The target is 3-hydroxyacyl-CoA dehydrogenase from Kytococcus, possibly a single domain of it.

Target sequence: MRAQQGAAEIGFFDRQPTSTADLSPALPWAAHLSRSIIEVMEGSRDPQQLTRWVAPDILTRLARRNALSRRFGTATGATGVRTVRACHVRDGIVEVTAVVVIRNQVRALALRLEGLDGRWLLTVLEVG

Starting minibinder sequence: SPDDYSPEERRALAGIYRRQFLRPGPEAAADPGVNPDAVREFVRVALSFMTPEQARALRRFLSRFALFRRILRQIDAE

Modelled complex:
């Protein structure tokens, strides 16, 4: 007899690693995500737009930074991604390094992307 | 190449690379599923943005782990 647990009961907690081969190209995605992150940080993007793509603890950090930026006015000066470099350290895990500009200030980002449930999820964010 | 970046950009990258190696993760890099060529390139790039003092500190830290000792030897042989 083959027993299978009901999909509804295990699906909520079944986070399945996704192979790199089954995901969108990491580098273009990392560039897009980096731009979205710095726009949230400067106050011009709603952090809730990142809910599906960013781990909860990181989203909380970004929401706090966003609230502070919105409270003290809109960003002035250039904001954008200068360069992005990706290192596929293992199947389904990419370490990303980016040079960005936030309100005319050069900053660096480090991102870890993990393939989970068919998408790249940001699991580590460092801002330099 | 570090020469493609302004001094400000190089300092920012050196800082972020240093933090990437100091967070918990060297054990995960030793995971059998790790791509050693990708990790070697990551280490090579990180070191290329560091001052000699920073590079010595990172090399000392990484030398605590067998995988990274092998990686550093490979980089030095290049």
């Amino acid at each position: 007899m083959r027993a299978q647990q009901g999909a509804a009961e295990i699906g909520f907690f079944d986070r399945q690693p996704t192979s790199t081969a089954d995901l969108s190209p990491a580098l273009p995605w990392a560039a897009h995500l980096s731009r979205s992150i710095i726009e949230v940080m400067e106050g011009s993007r709603d952090p809730q737009q990142l809910t599906r793509w960013v781990a909860p603890d990181i989203l909380t950090r970004l929401a706090r930074r966003n609230a502070l930026s919105r409270r003290f006015g809109t960003a002035t000066g250039a904001t954008g991604v200068r360069t992005v470099r990706a290192c596929h350290v293992r199947d389904g895990i990419v370490e990303v390094t980016a040079v960005v500009v936030i309100r005319n200030q050069v900053r660096a980002l480090a991102l870890r992307l993990e393939g989970l449930d068919g998408r790249w999820l940001l699991t580590v964010l460092e801002v330099g | 190449s570090p020469d493609d970046y302004s001094p400000e950009e190089r300092r920012a990258l050196a800082g972020i690379y240093r933090r990437q190696f100091l967070r918990p993760g060297p054990e995960a890099a030793a995971d059998p599923g790790v791509n050693p060529d990708a990790v070697r390139e990551f280490v090579r790039v990180a070191l290329s943005f560091m001052t000699p003092e920073q590079a010595r500190a990172l090399r000392r830290f990484l030398s605590r782990f067998a995988l990274f000792r092998r990686i550093l030897r490979q980089i030095d042989a290049e």

Every structure and every effect on binding described here is predicted by computer rather than measured.

## Round 1: Phe42

Q: What does isoleucine in place of Phe42 do in the binder's second helix?

A: Computed binding goes down. Phe42 rests against the target's Cys87 and Glu95, while the variant cannot be placed reliably. Isoleucine branches close to the backbone, which may suit this helical site poorly. The starting design remains the template, the best design so far and the one each round builds on.

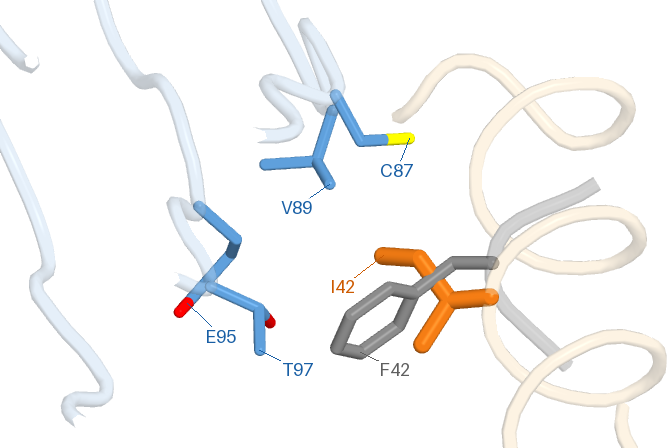
Isoleucine in place of Phe42 near the target's Cys87 and Glu95, with the old side chain gray, the new one orange and target residues blue. These views use one predicted model apiece and draw its polar contacts as dashes; only those that persist from model to model count as bonds in the text.

## Round 2: Val45

Q: What about glutamate in place of Val45, in the same helix?

A: Computed binding goes up sharply. Valine only lies against the target's Arg85, whereas glutamate also forms a salt bridge with it, replacing one from the binder's Glu41. In the first helix, the binder's Gln20 gains hydrogen bonds to the target's Thr97 and the backbone of Val96. The benefit may therefore reflect a resettled interface as well as the charge pairing. This variant becomes the template.

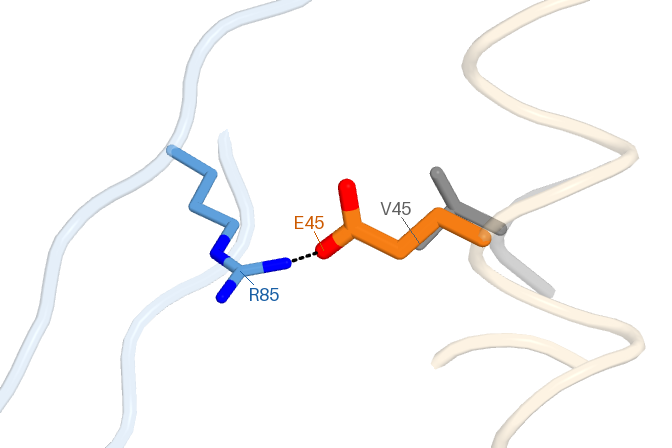
Glutamate in place of Val45, beside the target's Arg85.

## Round 3: Asp4 and Ile16

Q: How does the binder fare with leucine in place of Asp4, in its opening loop, and methionine in place of Ile16, in the first helix?

A: It is far less likely to bind, by the model, and has no dependable pose. Asp4 has no lasting contact in the template, but Ile16 sits on the target's Ala108, Leu109, Ala110 and Glu126. Flexible methionine may fit that strand surface less snugly, though the two changes cannot be separated. Neither is kept.

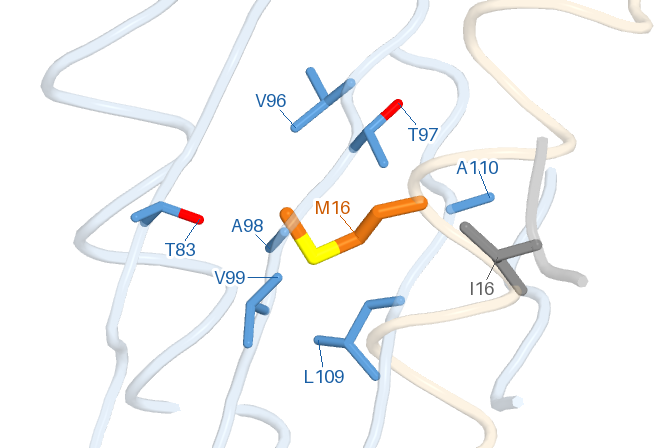
Methionine in place of Ile16, overlaid on the template's pose near the target's Thr97, Leu109 and Ala110.

## Round 4: Glu9

Q: What follows from valine in place of Glu9, early in the first helix?

A: Computed binding goes down steeply, and the binder's position becomes uncertain. Glu9 lies along the target's Val99 and Val106, and in the starting design it also pairs with the target's Arg82. Valine may lack the reach or charge this spot needs, despite its nonpolar neighbours. The template keeps Glu9.

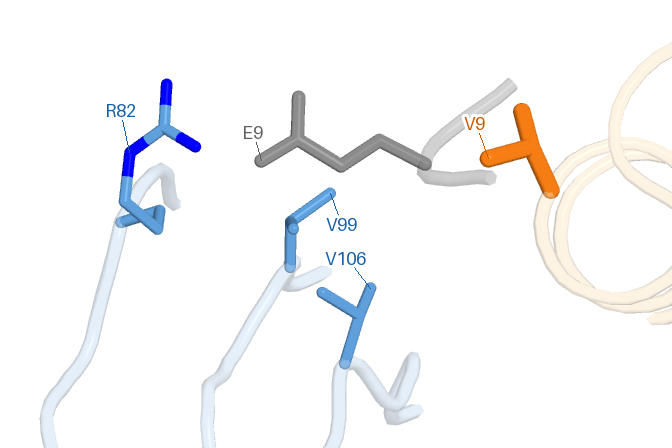
Valine in place of Glu9, overlaid on the template's pose with the target's Arg82, Val99 and Val106.

## Round 5: Arg18 and Gln20

Q: What happens with phenylalanine in place of Arg18 and arginine in place of Gln20, both in the first helix?

A: By the model, the variant is less likely to bind. Neither residue at position 18 holds a contact. Arg20 gives up glutamine's hydrogen bonds to the target's Val96 and Thr97 and forms a salt bridge with Glu95, but also approaches the target's positive Arg112. That trade could be unfavorable, although Phe18 may contribute. Both changes are dropped.

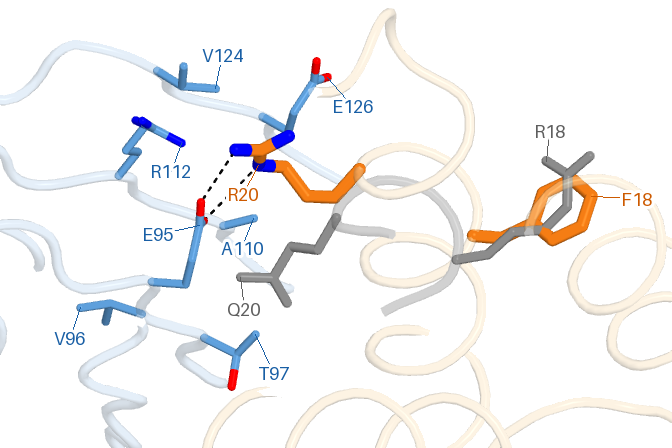
Arginine in place of Gln20 and phenylalanine in place of Arg18, with the target's Glu95, Val96, Thr97 and Arg112.

## Round 6: Arg18 and Glu41

Q: And methionine in place of Arg18, with aspartate in place of Glu41 in the second helix?

A: Computed binding goes up. Neither position touches the target consistently before or after, so the contacts do not explain the gain, and neither change can be credited alone. Both enter the template.

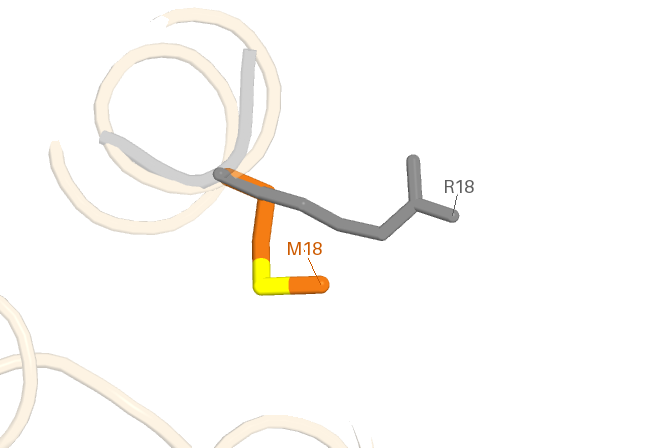
Methionine in place of Arg18, with no target residue close enough to draw.

## Round 7: Ile16 and Gly33

Q: What comes of tyrosine in place of Ile16 and lysine in place of Gly33, in the loop between the first two helices?

A: There is a large drop in computed binding, with no trustworthy pose. Tyrosine may be too bulky for isoleucine's seat on the target's Ala108 to Ala110. Gly33 only grazes the target's Val89 and Arg90, but lysine could restrict the loop or repel that arginine. Either change could be responsible, and the template stands.

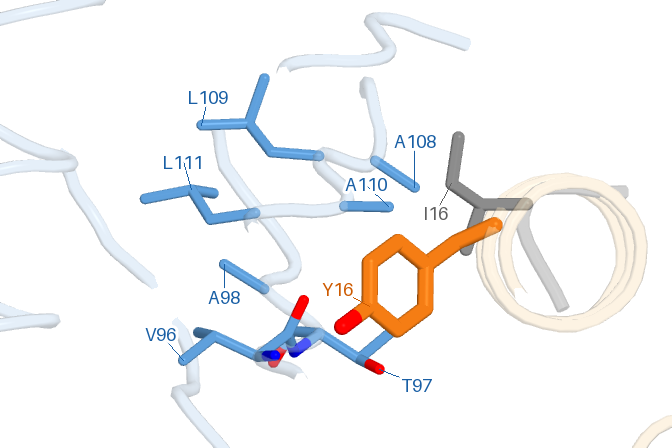
Tyrosine in place of Ile16, overlaid on the template's pose near the target's Thr97, Ala108, Leu109 and Ala110.

## Round 8: Ala12 and Ile16

Q: What is the effect of valine in place of Ala12 and alanine in place of Ile16, one helical turn apart?

A: The pair makes the design less likely to bind, by the model. Val12 settles onto the target's Val106, Arg107 and Ala108, which alanine only brushed. Ala16, however, loses isoleucine's broad contact and just skims the target's Thr97 and Ala108. The added packing apparently fails to make up for that loss. The pair is set aside.

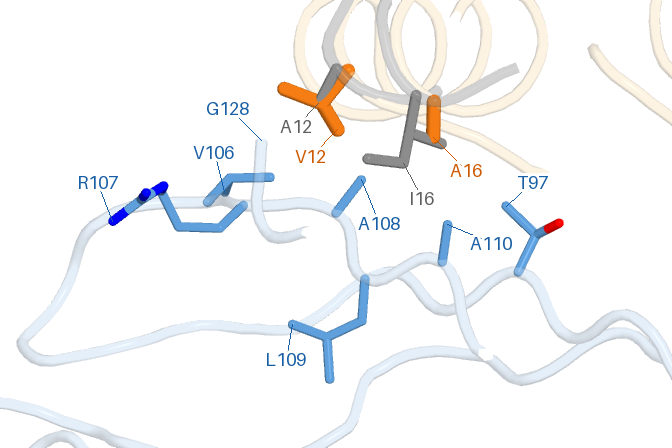
Alanine in place of Ile16 and valine in place of Ala12, facing the target's Val106 to Ala110.

## Round 9: Arg19 and Glu45

Q: How does the binder respond to histidine in place of Arg19, in the first helix, and arginine in place of Glu45?

A: Computed binding goes down a long way, and no clear pose emerges. Arg19 forms a salt bridge with the target's Glu126 and a hydrogen bond to the backbone of Val127, which shorter, mostly neutral histidine may not sustain. Arg45 would set a positive charge against the target's Arg85. Both are plausible causes, and neither change is kept.

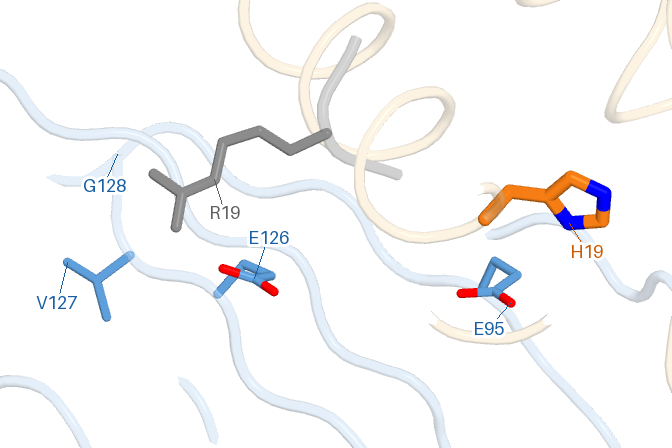
Histidine in place of Arg19, overlaid on the template's pose beside the target's Glu126 and Val127.

## Round 10: Val34 and Glu45

Q: What about isoleucine in place of Val34, in the connecting loop, and lysine in place of Glu45?

A: The model finds this variant much less likely to bind and cannot settle its position. Val34 has only glancing contact with the target's Val89 and Arg90. Lys45 would turn attraction to the target's Arg85 into repulsion, making it the likelier cause, though it is not tested alone. The template is unchanged.

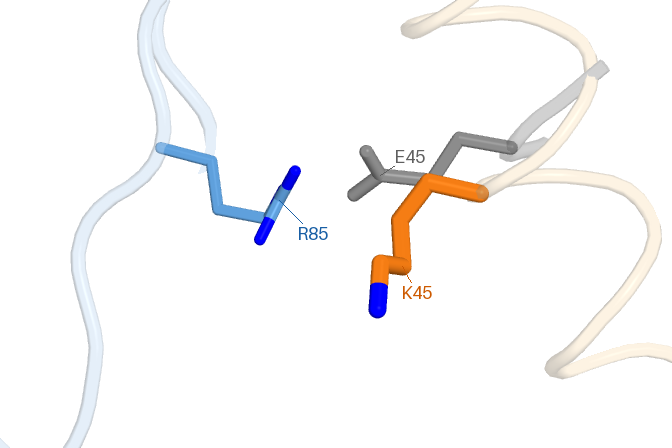
Lysine in place of Glu45, with the target's Arg85.

## Round 11: Tyr17 and Glu45

Q: What do phenylalanine in place of Tyr17, in the first helix, and aspartate in place of Glu45 do together?

A: Computed binding goes down sharply. Yet Phe17 still rests on the target's Thr97, and Asp45 still forms the salt bridge with Arg85. The missing hydroxyl or the shorter acid might matter, and the binder's Pro26 leaves the target's Arg90, but the contacts do not account for so large a fall. Both changes are discarded.

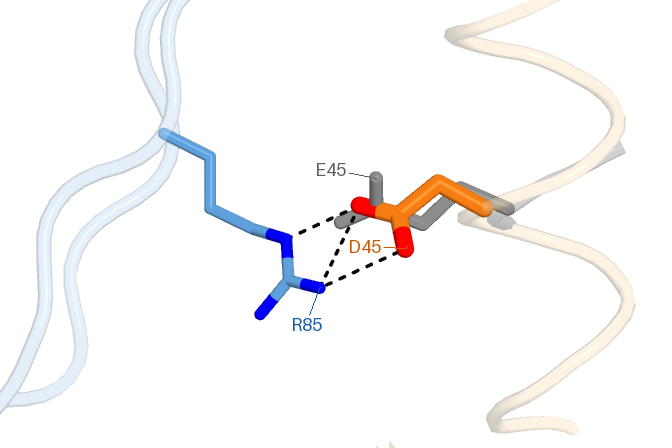
Aspartate in place of Glu45, beside the target's Arg85.

## Round 12: Pro24

Q: What does isoleucine in place of Pro24 do, late in the first helix?

A: The design becomes far more likely to bind, by the model. Proline hardly reaches the target's Arg112, while isoleucine packs against its Glu95. The binder's Arg23 gains a salt bridge with Glu95, despite nearing Arg112. The binder's Glu27 moves away from the like-charged Glu95 and pairs with Arg112. Proline cannot donate a backbone hydrogen bond, so replacing it may let the helix align these charges better. Ile24 joins the template.

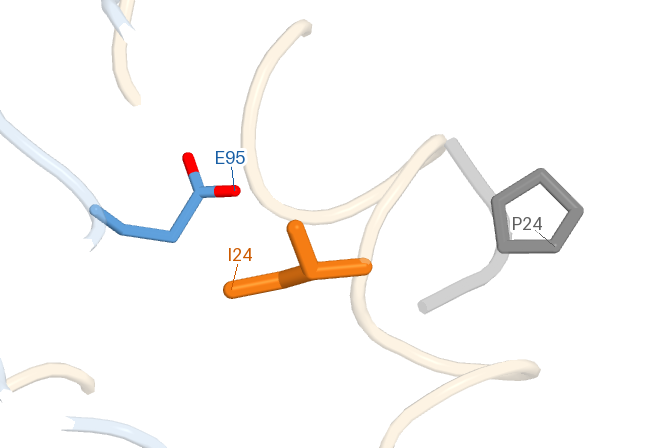
Isoleucine in place of Pro24 beside the target's Glu95, with the earlier binder overlaid on the variant's pose.

## Round 13: Phe42

Q: What happens with alanine in place of Phe42?

A: Computed binding stays about level. Alanine still touches the target's Cys87 but no longer reaches Glu95, and the binder's opening loop loses contacts with the target's Arg82 and Thr83. The aromatic ring seems dispensable in this template, which nonetheless keeps Phe42.

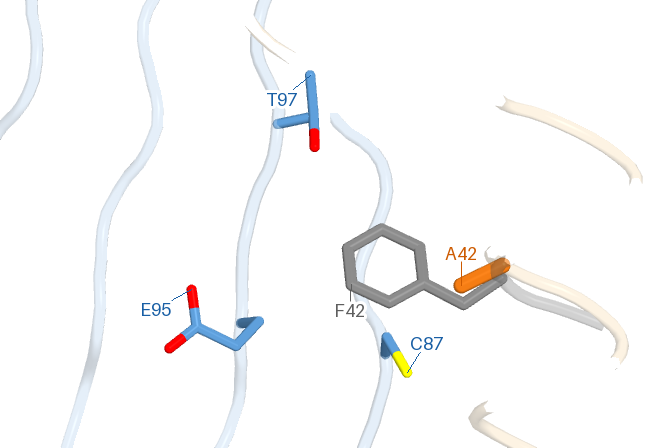
Alanine in place of Phe42, near the target's Cys87, Glu95 and Thr97.

## Round 14: Gln20 and Glu45

Q: How about arginine in place of Gln20, with valine in place of Glu45?

A: Computed binding goes down. Arg20 trades hydrogen bonds with the target's Glu95, Val96 and Thr97 for a salt bridge to Glu95 and a position near the like-charged Arg112. Val45 touches the target's Arg85 without pairing charges. Both variants carrying Arg20 decline, which suggests glutamine fits better, though each has a second change. The template stays.

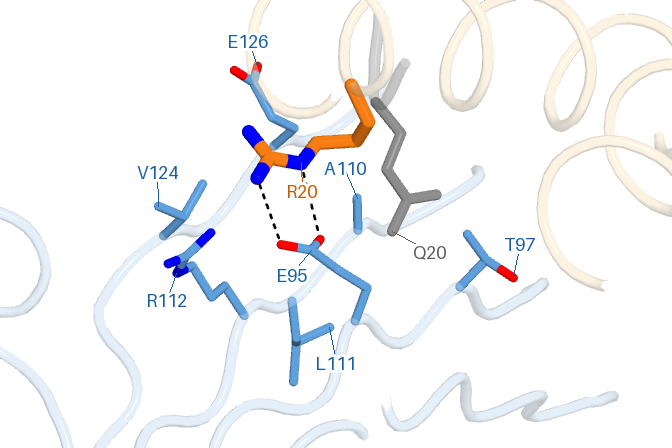
Arginine in place of Gln20, among the target's Glu95, Thr97, Ala110 and Arg112.

## Round 15: Glu8

Q: What is the result of aspartate in place of Glu8, near the start of the first helix?

A: The variant is about as likely to bind, by the model. Both acids lean on the target's Val106, so the extra length seems unimportant. The binder's opening loop again loses contacts at no evident cost. Glu8 is retained.

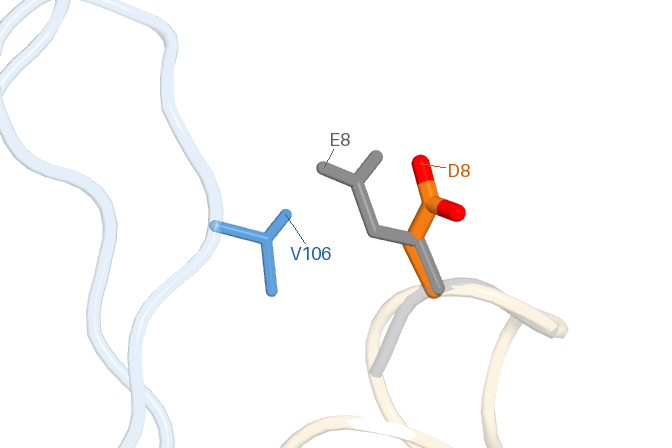
Aspartate in place of Glu8, beside the target's Val106.

## Round 16: Glu45

Q: What does serine in place of Glu45 do?

A: Computed binding hardly moves. Serine loses the salt bridge and only grazes the target's Arg85, and the binder's Val39 slips off the target's Val89. The bridge thus appears optional here, perhaps because the contacts gained in round 12 now help hold the binder. The template keeps Glu45.

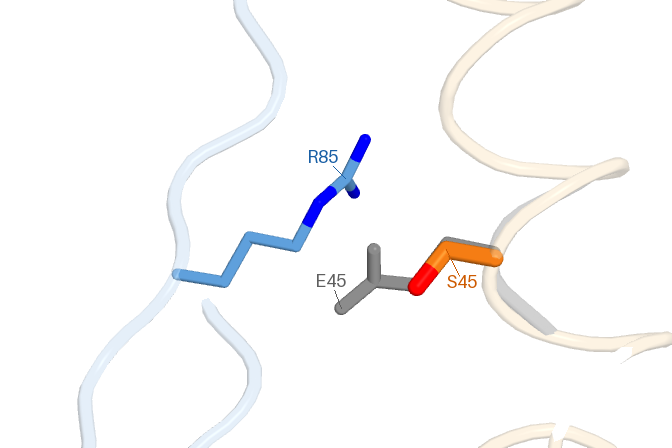
Serine in place of Glu45, with the target's Arg85.

## Round 17: Tyr5

Q: What about leucine in place of Tyr5, in the opening loop?

A: Computed binding holds roughly steady. Tyrosine lies on the target's Arg82, Thr83 and Val99 and hydrogen bonds to Thr83 and Arg85, whereas leucine merely brushes Thr83 and Arg85. The binder's Phe49 comes to rest on Arg85, which may compensate. Tyr5 stays.

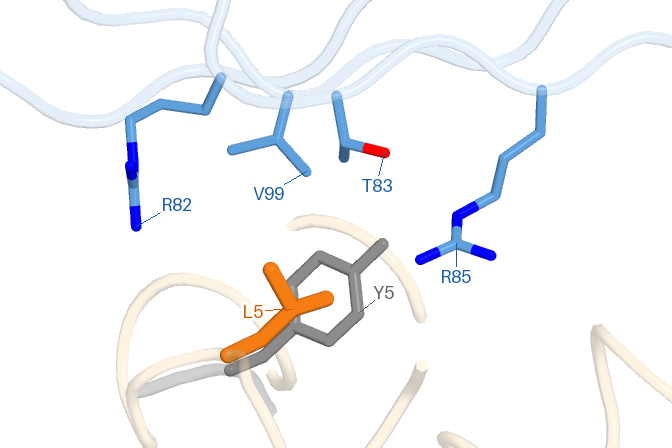
Leucine in place of Tyr5, near the target's Arg82, Thr83, Arg85 and Val99.

## Round 18: Ser1 and Phe42

Q: What follows from threonine in place of Ser1, at the binder's tip, and leucine in place of Phe42?

A: By the model, the likelihood of binding is much the same. Either residue at position 1 scarcely touches the target's Arg85. Leu42, like alanine earlier, keeps contact with the target's Cys87 and gives up Glu95, again suggesting the ring is optional. Neither change is adopted.

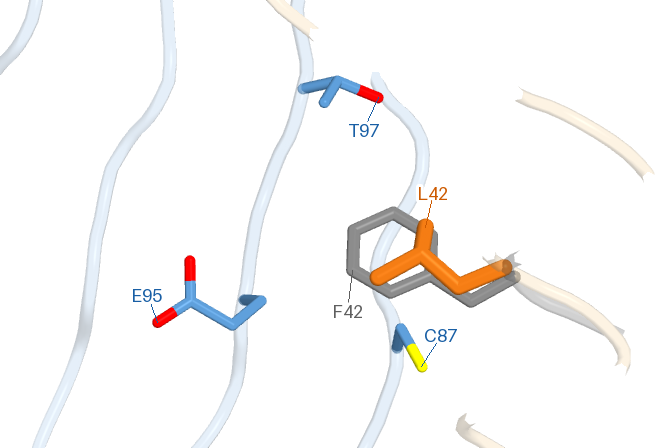
Leucine in place of Phe42, near the target's Cys87, Glu95 and Thr97.

## Round 19: Asp4

Q: What does asparagine in place of Asp4 do?

A: Computed binding is essentially unchanged. The backbone hydrogen bond from this position to the target's Arg82 disappears, as does the packing of the binder's Tyr5 on that arginine. These loop contacts appear to add little, and the template keeps Asp4.

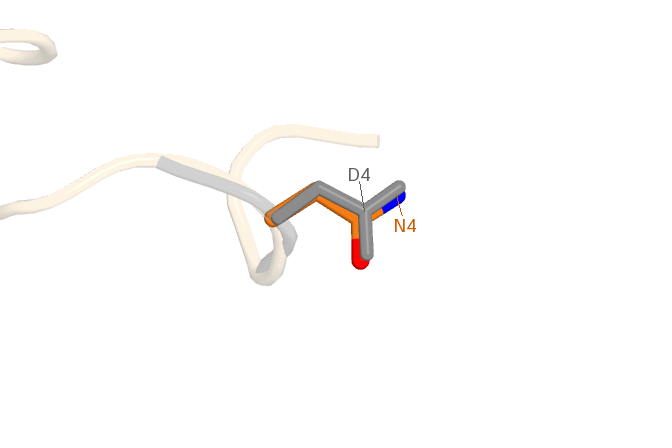
Asparagine in place of Asp4, with no target residue close enough to draw.

## What this target wants

The best design is the template from round 12, carrying Met18, Ile24, Asp41 and Glu45. By the model, it is far more likely to bind than the starting design, and its pose is predicted with confidence.

Final sequence: SPDDYSPEERRALAGIYMRQFLRIGPEAAADPGVNPDAVRDFVREALSFMTPEQARALRRFLSRFALFRRILRQIDAE

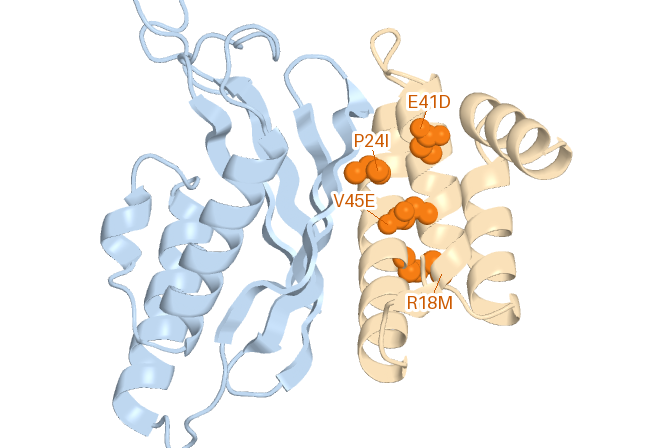
The whole final complex, with the target pale blue, the binder pale orange and the side chains that differ from the start as orange spheres.

The predictions favor a first helix laid across the target's strands, with Glu9 beside the target's Arg82, Val99 and Val106 and a medium-sized nonpolar residue, Ile16, on its Ala108 to Ala110. Further along, they favor neutral, hydrogen-bonding Gln20 at the target's Glu95 to Thr97, and isoleucine over proline at position 24. Charges are matched around these: the binder's Arg19 meets Glu126, its Arg23 meets Glu95 and Glu126, and its Glu27 meets Arg112.

Beyond that helix, the binder's Asp31 pairs with the target's Arg90 and Asn35 bonds backbone to backbone with Val89, though neither is varied. Facing the target's Arg85, glutamate is favored over valine at binder position 45, while serine does about as well in the final template. That template also tolerates the changes tried at positions 1, 4, 5 and 8, and alanine or leucine at 42.

The predictions argue against valine at binder position 9 and, in the starting design, isoleucine at 42. Less firmly, because these changes come in pairs, they discourage replacing Ile16, placing arginine at 20 near the target's Arg112, and setting a positive charge against its Arg85.